A proline in a loop, flanked by lysine and isoleucine, marks this site on an acyl-CoA thioesterase from a Pseudobdellovibrionaceae bacterium. The structures and binding effects that follow were computed, and experiments would be needed to confirm them.

The target: MFHYEHRVQFYETDLMGIVHHSNYLRFFEEARVAWAHAKGLIDYQRPESAAHFAVLSTQVKHLRPALFGDLLKVQVQARREGIRVIFEYRILRDDVVLAVGESRHAPLGKDLKPIRLPEAMKTALEKESWTETWLSNS

The starting 83-residue minibinder: QKYSKEDQDAVDDAIDAFSDFFHYLIKKYAPEDDEKQLREEVREYLKKEGVSDGVIDAVVDFLNDFYHVMKNGSYPFFFRVSR

A model of the two together, with the target as the first chain:
């Protein structure tokens, strides 16, 4: 299972060291970008060559707070839904689930032209293993 | 899954084949705030092209995504793009 690691920084927290809820969306983005890079969909030396996707929606379920200095493991799974890409995220501190989320995406053409999923993305999604949905089970 | 593999492939084919027309319709109806008319014209067009009802439903559903992105987007766009 793919995962991304993030060390919680001061600027992500309030005065009590609690991660502000908006930063969970940033952790999700970091994780899906890392996922895409690991699948060969992004070249960091040529970021303009990556396919573009609109974020259609995001959802976060907060179970326990993340704190300054936590080493977060962000697990990522993906599936295809027609022309959409659906990501699910599970954020852990050690073995404790802190948050679960989803983001839903559609590919972008020039001038927001409807386009189908790029073939490289379809190939990466076919290799994904999504055996259980995390958001409904938390 | 909401869509079968055959339906997903057929949606891809429809988007690829008719993308410019769909783009035209979205640009026509998004400023008018007329989502219903967009859906009706797409359904009628695809029905005449021989597309099955299941695939038509899926295409209409996905084109609604682009309609809302076009309608709600700001220009110049600093719209978030996922990779």
């Amino acid at each position: 299972m793919f995962h991304y690691e993030h060390r919680v920084q001061f600027y992500e927290t309030d005065l009590m060291g609690i991660v502000h809820h908006s930063n969970y969306l940033r952790f999700f983005e970091e994780a899906r970008v890392a996922w895409a890079h690991a699948k060969g969909l992004i070249d960091y030396q040529r970021p303009e060559s990556a396919a573009h996707f609109a974020v259609l929606s995001t959802q976060v379920k907060h179970l326990r707070p993340a704190l300054f200095g936590d080493l977060l493991k962000v697990q990522v799974q993906a599936r295809r839904e027609g022309i959409r890409v659906i990501f699910e995220y599970r954020i852990l501190r050690d073995d404790v689930v802190l948050a679960v989320g989803e983001s839903r995406h559609a590919p972008l053409g020039k001038d927001l032209k409807p386009i189908r999923l790029p073939e490289a993305m379809k190939t990466a999604l076919e290799k994904e293993s999504w055996t259980e949905t995390w958001l409904s089970n938390s | 899954q909401k869509y079968s593999k055959e339906d997903q492939d057929a949606v891809d084919d429809a988007i690829d084949a008719f993308s410019d027309f769909f783009h035209y319709l979205i640009k026509k109806y998004a400023p008018e705030d007329d989502e219903k008319q967009l859906r009706e014209e797409v359904r009628e067009y695809l029905k005449k092209e021989g597309v099955s009802d299941g695939v038509i439903d899926a295409v209409v559903d996905f084109l609604n995504d682009f309609y809302h992105v076009m309608k709600n987007g700001s220009y110049p766009f600093f719209f978030r793009v996922s990779r």

The binder's first and third helices met the target around that proline, Pro114, and nearby Ile83. Each variant was made from the best design so far, the parent, and every swap was in the binder.

## Variant 1

Within the binder, F62V+R80G increased predicted affinity, giving a new parent. In the third helix, Phe62 had covered target residues Glu81 to Arg84; valine touched only Ile83, which the binder's Asp12 and Ile15 now also reached. In the binder's tail loop, Arg80 had grazed the target's Glu29, whereas flexible glycine made a backbone hydrogen bond with target Leu41. Either swap could have been responsible.

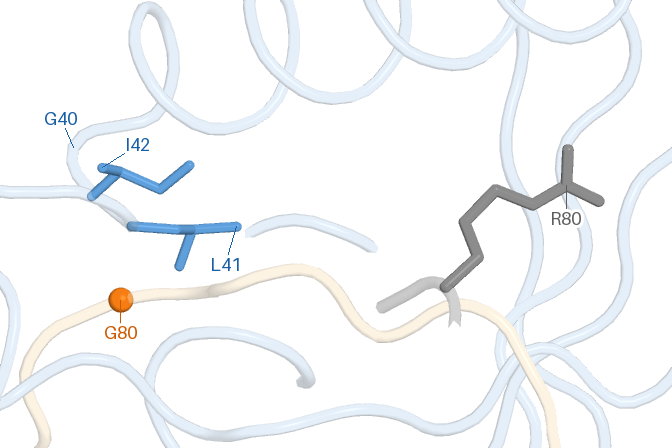
R80G near target Gly40, Leu41 and Ile42, old binder overlaid on the new pose, with the old side chain gray, the new orange and target residues blue. Here and below, any dashes link polar atoms that lie close in one sampled model; the text counts only contacts that most of the models share.

## Variant 2

For V69R+S74T, the predicted consequence was a large loss in binding. The binder's Val69 had rested on target Ala54, and Ser74 had brushed target Val55. The variant had no reliable pose, though a long, charged arginine plausibly fitted that nonpolar strand poorly.

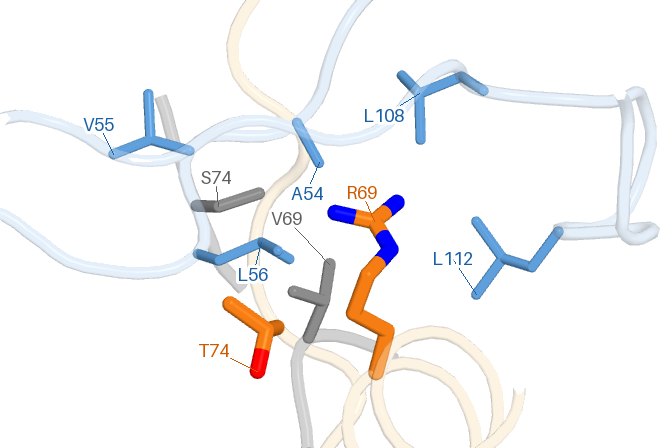
V69R+S74T near target Ala54, Val55, Leu56, Leu108 and Leu112.

## Variant 3

Predicted affinity for F77G+F78Y went up, and both swaps were kept. Glycine gave up the tail's packing on target Arg32 and Val55, and its backbone hydrogen bond moved from Phe53 to Val55. Tyrosine retained the contact with target His52 and added Phe53. Together they may have let the tail settle along this strand.

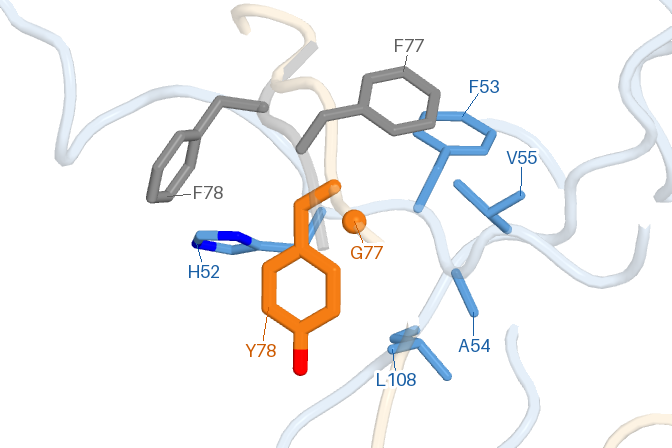
F77G+F78Y beside target His52 to Val55, with the old binder overlaid on the new pose.

## Variant 4

Between the parent and K5I+S19T, the better predicted binder was the parent, by far. In the first helix, Lys5 had paired with target Glu126, despite lying near the positive Arg80; isoleucine made no lasting contact. Threonine preserved Ser19's hydrogen bond to the target's Pro114 backbone, but the binder's Lys27 lost target Asp111. Losing these salt bridges may have mattered.

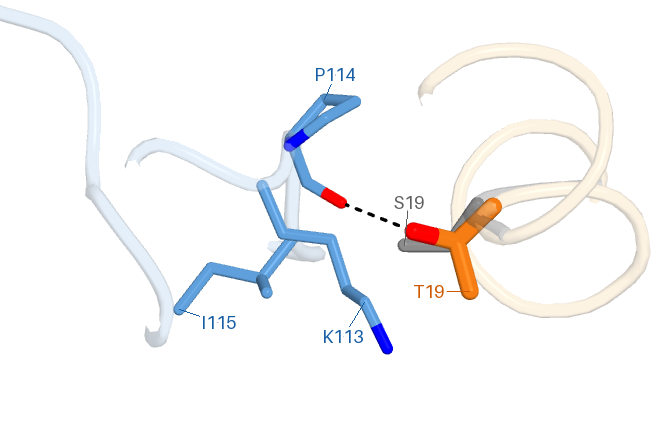
S19T beside target Lys113, Pro114 and Ile115.

## Variant 5

Under D61A+F79Y, predicted affinity moved downward. Alanine kept the third helix's backbone hydrogen bond to target Arg84 but could not form Asp61's salt bridge. In the tail, Phe79 had packed on target Ala36, Phe53 and Met121, while tyrosine made only a backbone hydrogen bond to Arg32. Neither swap could be blamed individually.

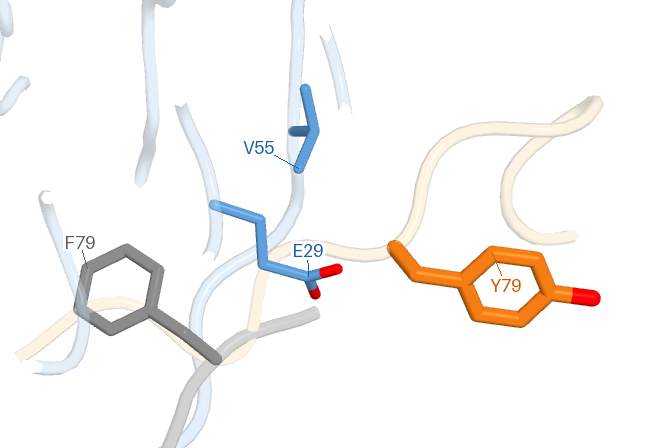
F79Y with target Glu29 and Val55, the old binder overlaid on the new pose.

## Variant 6

The D20W+Y75D change sharply decreased the binder's predicted affinity. Its Asp20 had formed a salt bridge with target Lys113, and its Tyr75 had leaned on target Leu112. No dependable pose emerged; bulk at the first site or charge beside the leucine could have been the trouble.

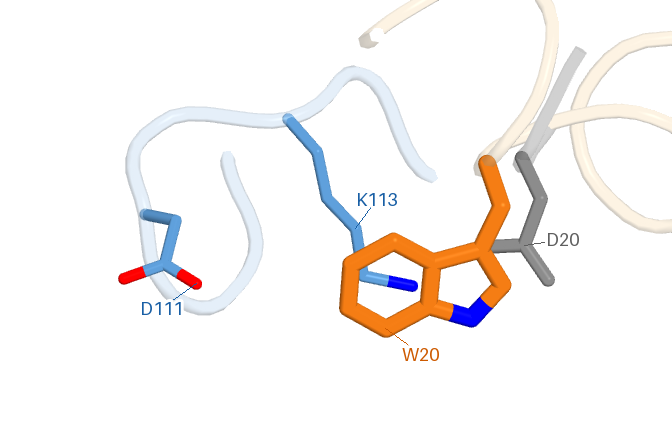
D20W near target Asp111 and Lys113.

## Variant 7

D16L+D65M brought a large predicted loss in complex formation. The binder's Asp16 had paired with target Arg116, and Asp65 with target Arg84 while touching Leu56. The variant could not be placed confidently, perhaps because both arginines now faced nonpolar side chains instead of acids.

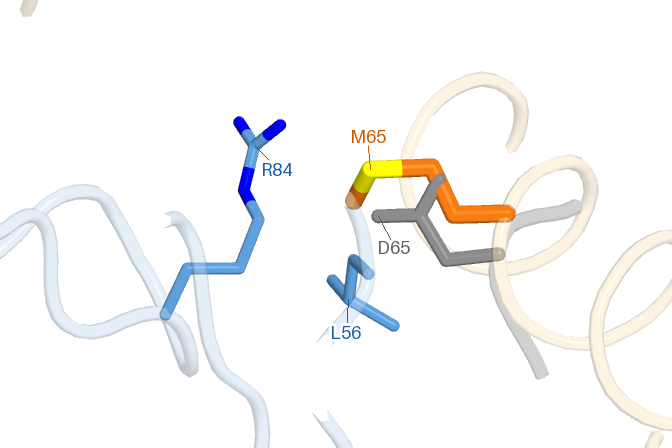
D65M near target Leu56 and Arg84.

## Variant 8

Predicted affinity for S19I went down steeply, leaving no trustworthy pose. Isoleucine lacked the hydroxyl that the binder's Ser19 offered to the target's Pro114 backbone. Threonine had kept that bond in another poorly performing variant, so a branched side chain might also have crowded the site.

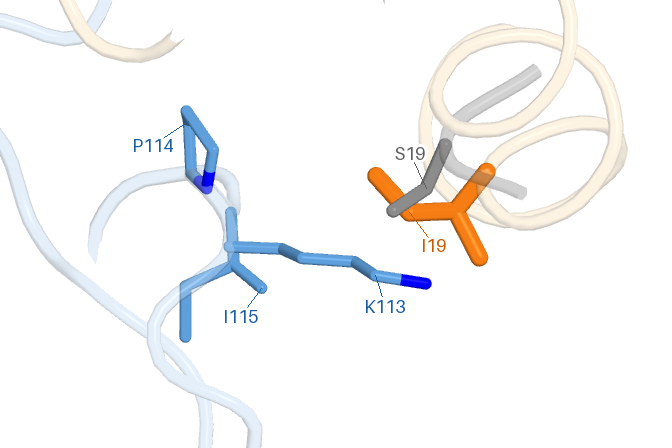
S19I beside target Lys113, Pro114 and Ile115.

## Variant 9

Of the parent and D9S, the parent was predicted to bind far better. Asp9, in the first helix, had formed a salt bridge with the target's Arg80. With short, neutral serine there was no convincing pose, suggesting that this charge pair helped to anchor the helix.

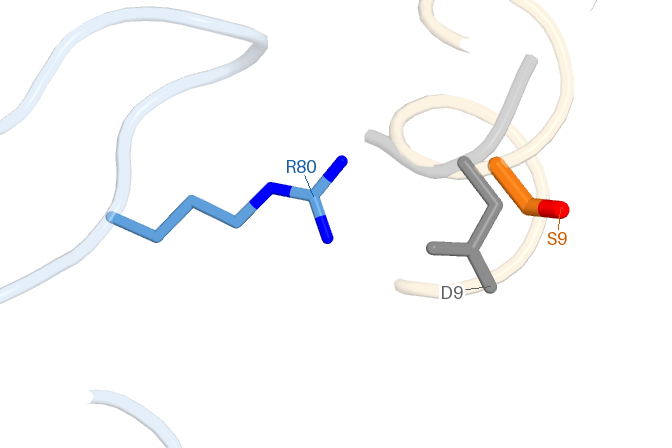
D9S near target Arg80.

## Variant 10

Under V62H, predicted affinity moved upward, and this became the parent. Histidine kept valine's packing on target Ile83 and Arg84 and added hydrogen bonds to the backbone of Glu81 and Ile83. A ring with polar nitrogens apparently suited this turn. Elsewhere, the binder's Val69 gained target Leu112, and its Val81 reached Pro118 and Met121.

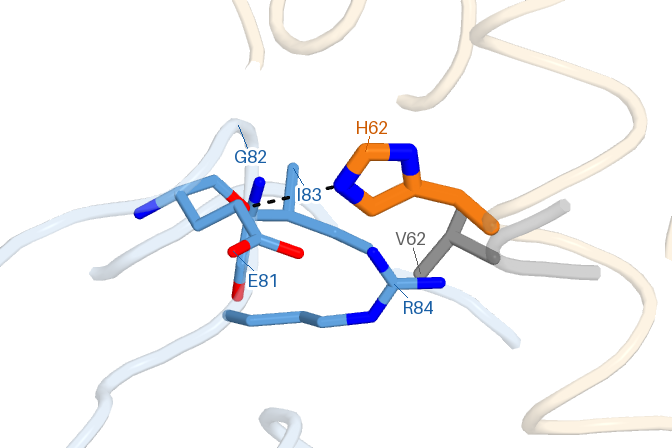
V62H beside target Glu81, Gly82, Ile83 and Arg84.

## Variant 11

Within the binder, F22H+L63A greatly decreased predicted affinity. Histidine, like Phe22 before it, only skimmed target Pro114, while alanine lost Leu63's contact with that proline. The tail also shed some contacts. The polar histidine might have disturbed packing between the binder's helices, but the interface gave no clear explanation.

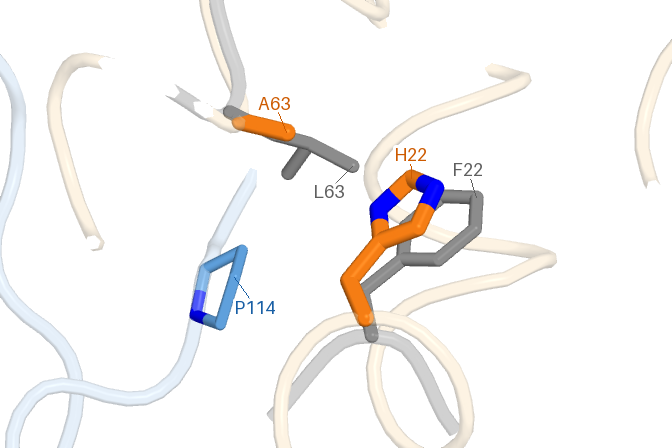
F22H+L63A around target Pro114.

## Variant 12

With H62W+F66L, the modelled consequence for binding was a large loss. Tryptophan packed on target Ile83 and Pro114 but lacked histidine's backbone hydrogen bonds. The binder's Phe66 had spanned target Ile83, Ala106, Leu108, Lys113 and Pro114; the smaller leucine reached only Leu108 and Pro114. Asp9's salt bridge to target Arg80 also disappeared. Any of these could have contributed.

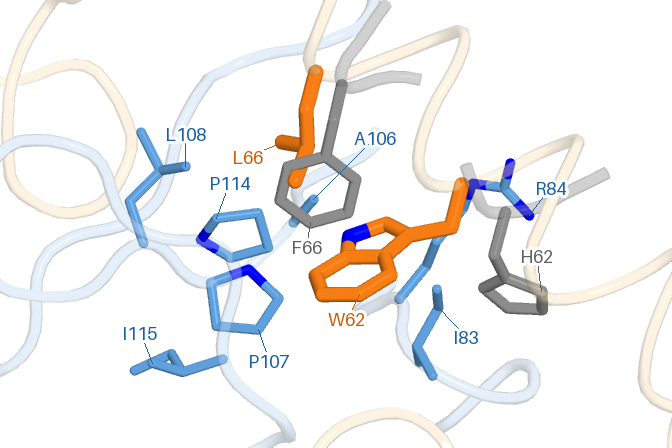
H62W+F66L among target Ile83, Arg84, Ala106, Leu108 and Pro114.

## Variant 13

Predicted affinity for Q8D+P76V went up, and the pair was carried forward. In the first helix, aspartate kept Gln8's contacts with target Arg80 and Gly82 but dropped a hydrogen bond to Glu81, while the binder's Val11 gained Gly82. In the tail, valine lost proline's faint touch on target Val55. An acid near Arg80 may have helped, though the contacts did not establish why.

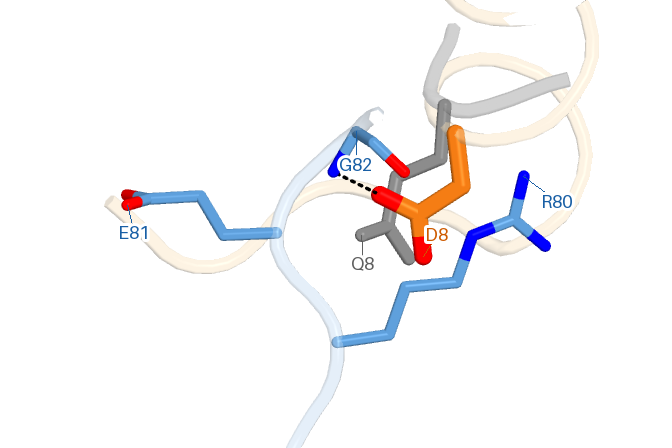
Q8D beside target Arg80, Glu81 and Gly82.

## Variant 14

Between the parent and F79L, neither was clearly the better predicted binder, so the parent stayed. The binder's Phe79 had nestled among target Arg32, Ala36, Phe53, Phe87, His105 and Met121; leucine retained only Phe53. That extensive aromatic packing was evidently worth less than it looked.

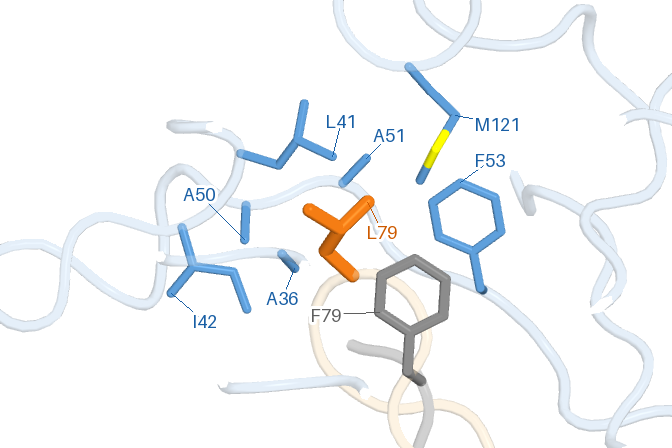
F79L near target Ala36, Phe53 and Met121, with the old binder overlaid on the new pose.

## Variant 15

Under V81S, predicted affinity hardly moved, and the swap was dropped. The binder's Val81 had no persistent contact in this parent. Serine grazed target Glu29, and neighbouring Ser82 hydrogen-bonded to it, probably too loosely at the tail's end to matter.

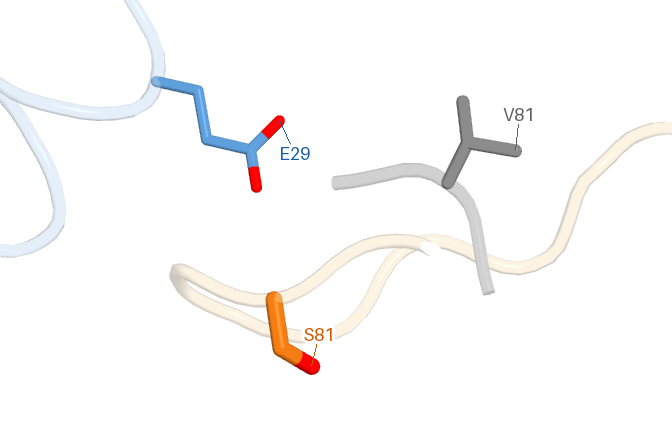
V81S near target Glu29, with the old binder overlaid on the new pose.

## Variant 16

The L63A+Y75L change did not appreciably alter predicted affinity and was not kept. Alanine again lost target Pro114, and leucine traded Tyr75's glancing contacts with target Ala54 and Leu108 for one with Val55. The binder's Asp61 released target Arg84, while other contacts formed. This pointed toward F22H as the earlier problem, although parent and partner swap both differed.

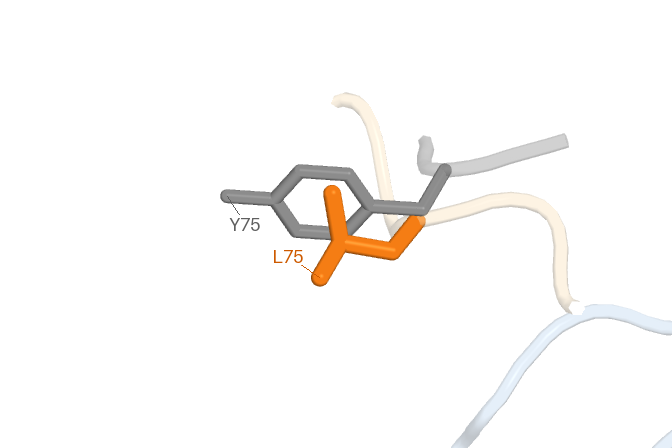
Y75L, with no target residue close enough to be drawn.

## Variant 17

For D20S, the predicted consequence was essentially no difference in binding, and the parent remained. Serine replaced the salt bridge to target Lys113 with a hydrogen bond, suggesting that a small polar side chain sufficed here.

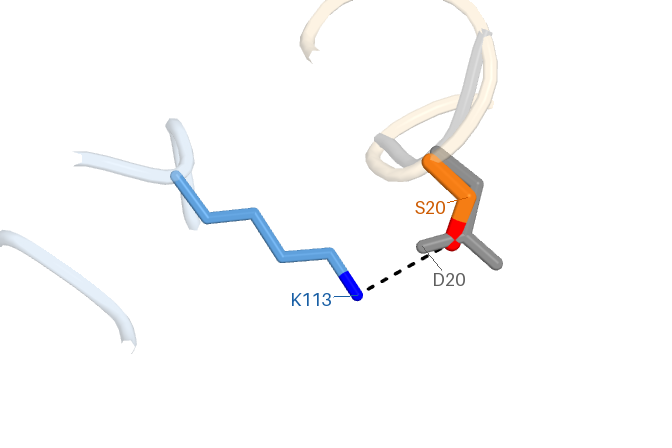
D20S beside target Lys113.

## What the target asked for

The best design combined Q8D+F62H+P76V+F77G+F78Y+R80G. It had a confidently modelled interface and was predicted to bind far better than the start.

Its sequence: QKYSKEDDDAVDDAIDAFSDFFHYLIKKYAPEDDEKQLREEVREYLKKEGVSDGVIDAVVDHLNDFYHVMKNGSYVGYFGVSR

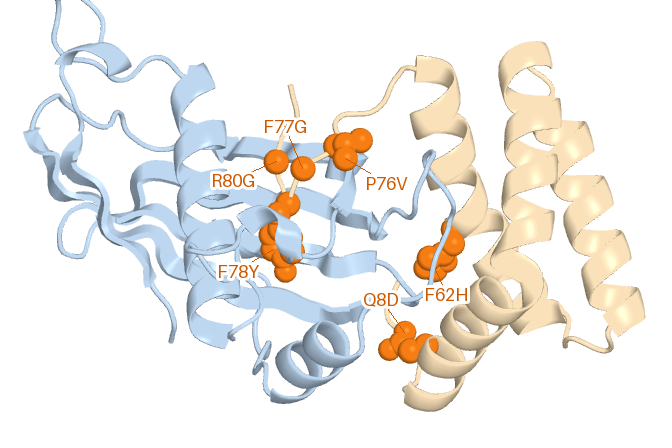
The final complex, target pale blue and binder pale orange, with side chains that differ from the start as orange spheres.

The predictions favored an acidic face toward the target's arginines: binder Asp9 at Arg80, Asp12 and Asp16 at Arg116, and Asp65 at Arg84, although only Asp9 was tested alone. They favored small Ser19 against the target's Pro114 backbone and His62 bonding to the backbone of Glu81 and Ile83. Between these polar anchors, the binder's Ile15 and Phe66 covered target Ile83 and Pro114.

In the binder's tail, glycines at 77 and 80 and tyrosine at 78 accompanied gains. Binder position 20 accepted serine, 79 leucine and 81 serine. The clearest things to avoid were a bulky nonpolar residue at 19 and losing the acid at 9. Paired swaps also cautioned against nonpolar residues facing the target's arginines, new charges on its nonpolar patches, and enlarging His62 while shrinking Phe66.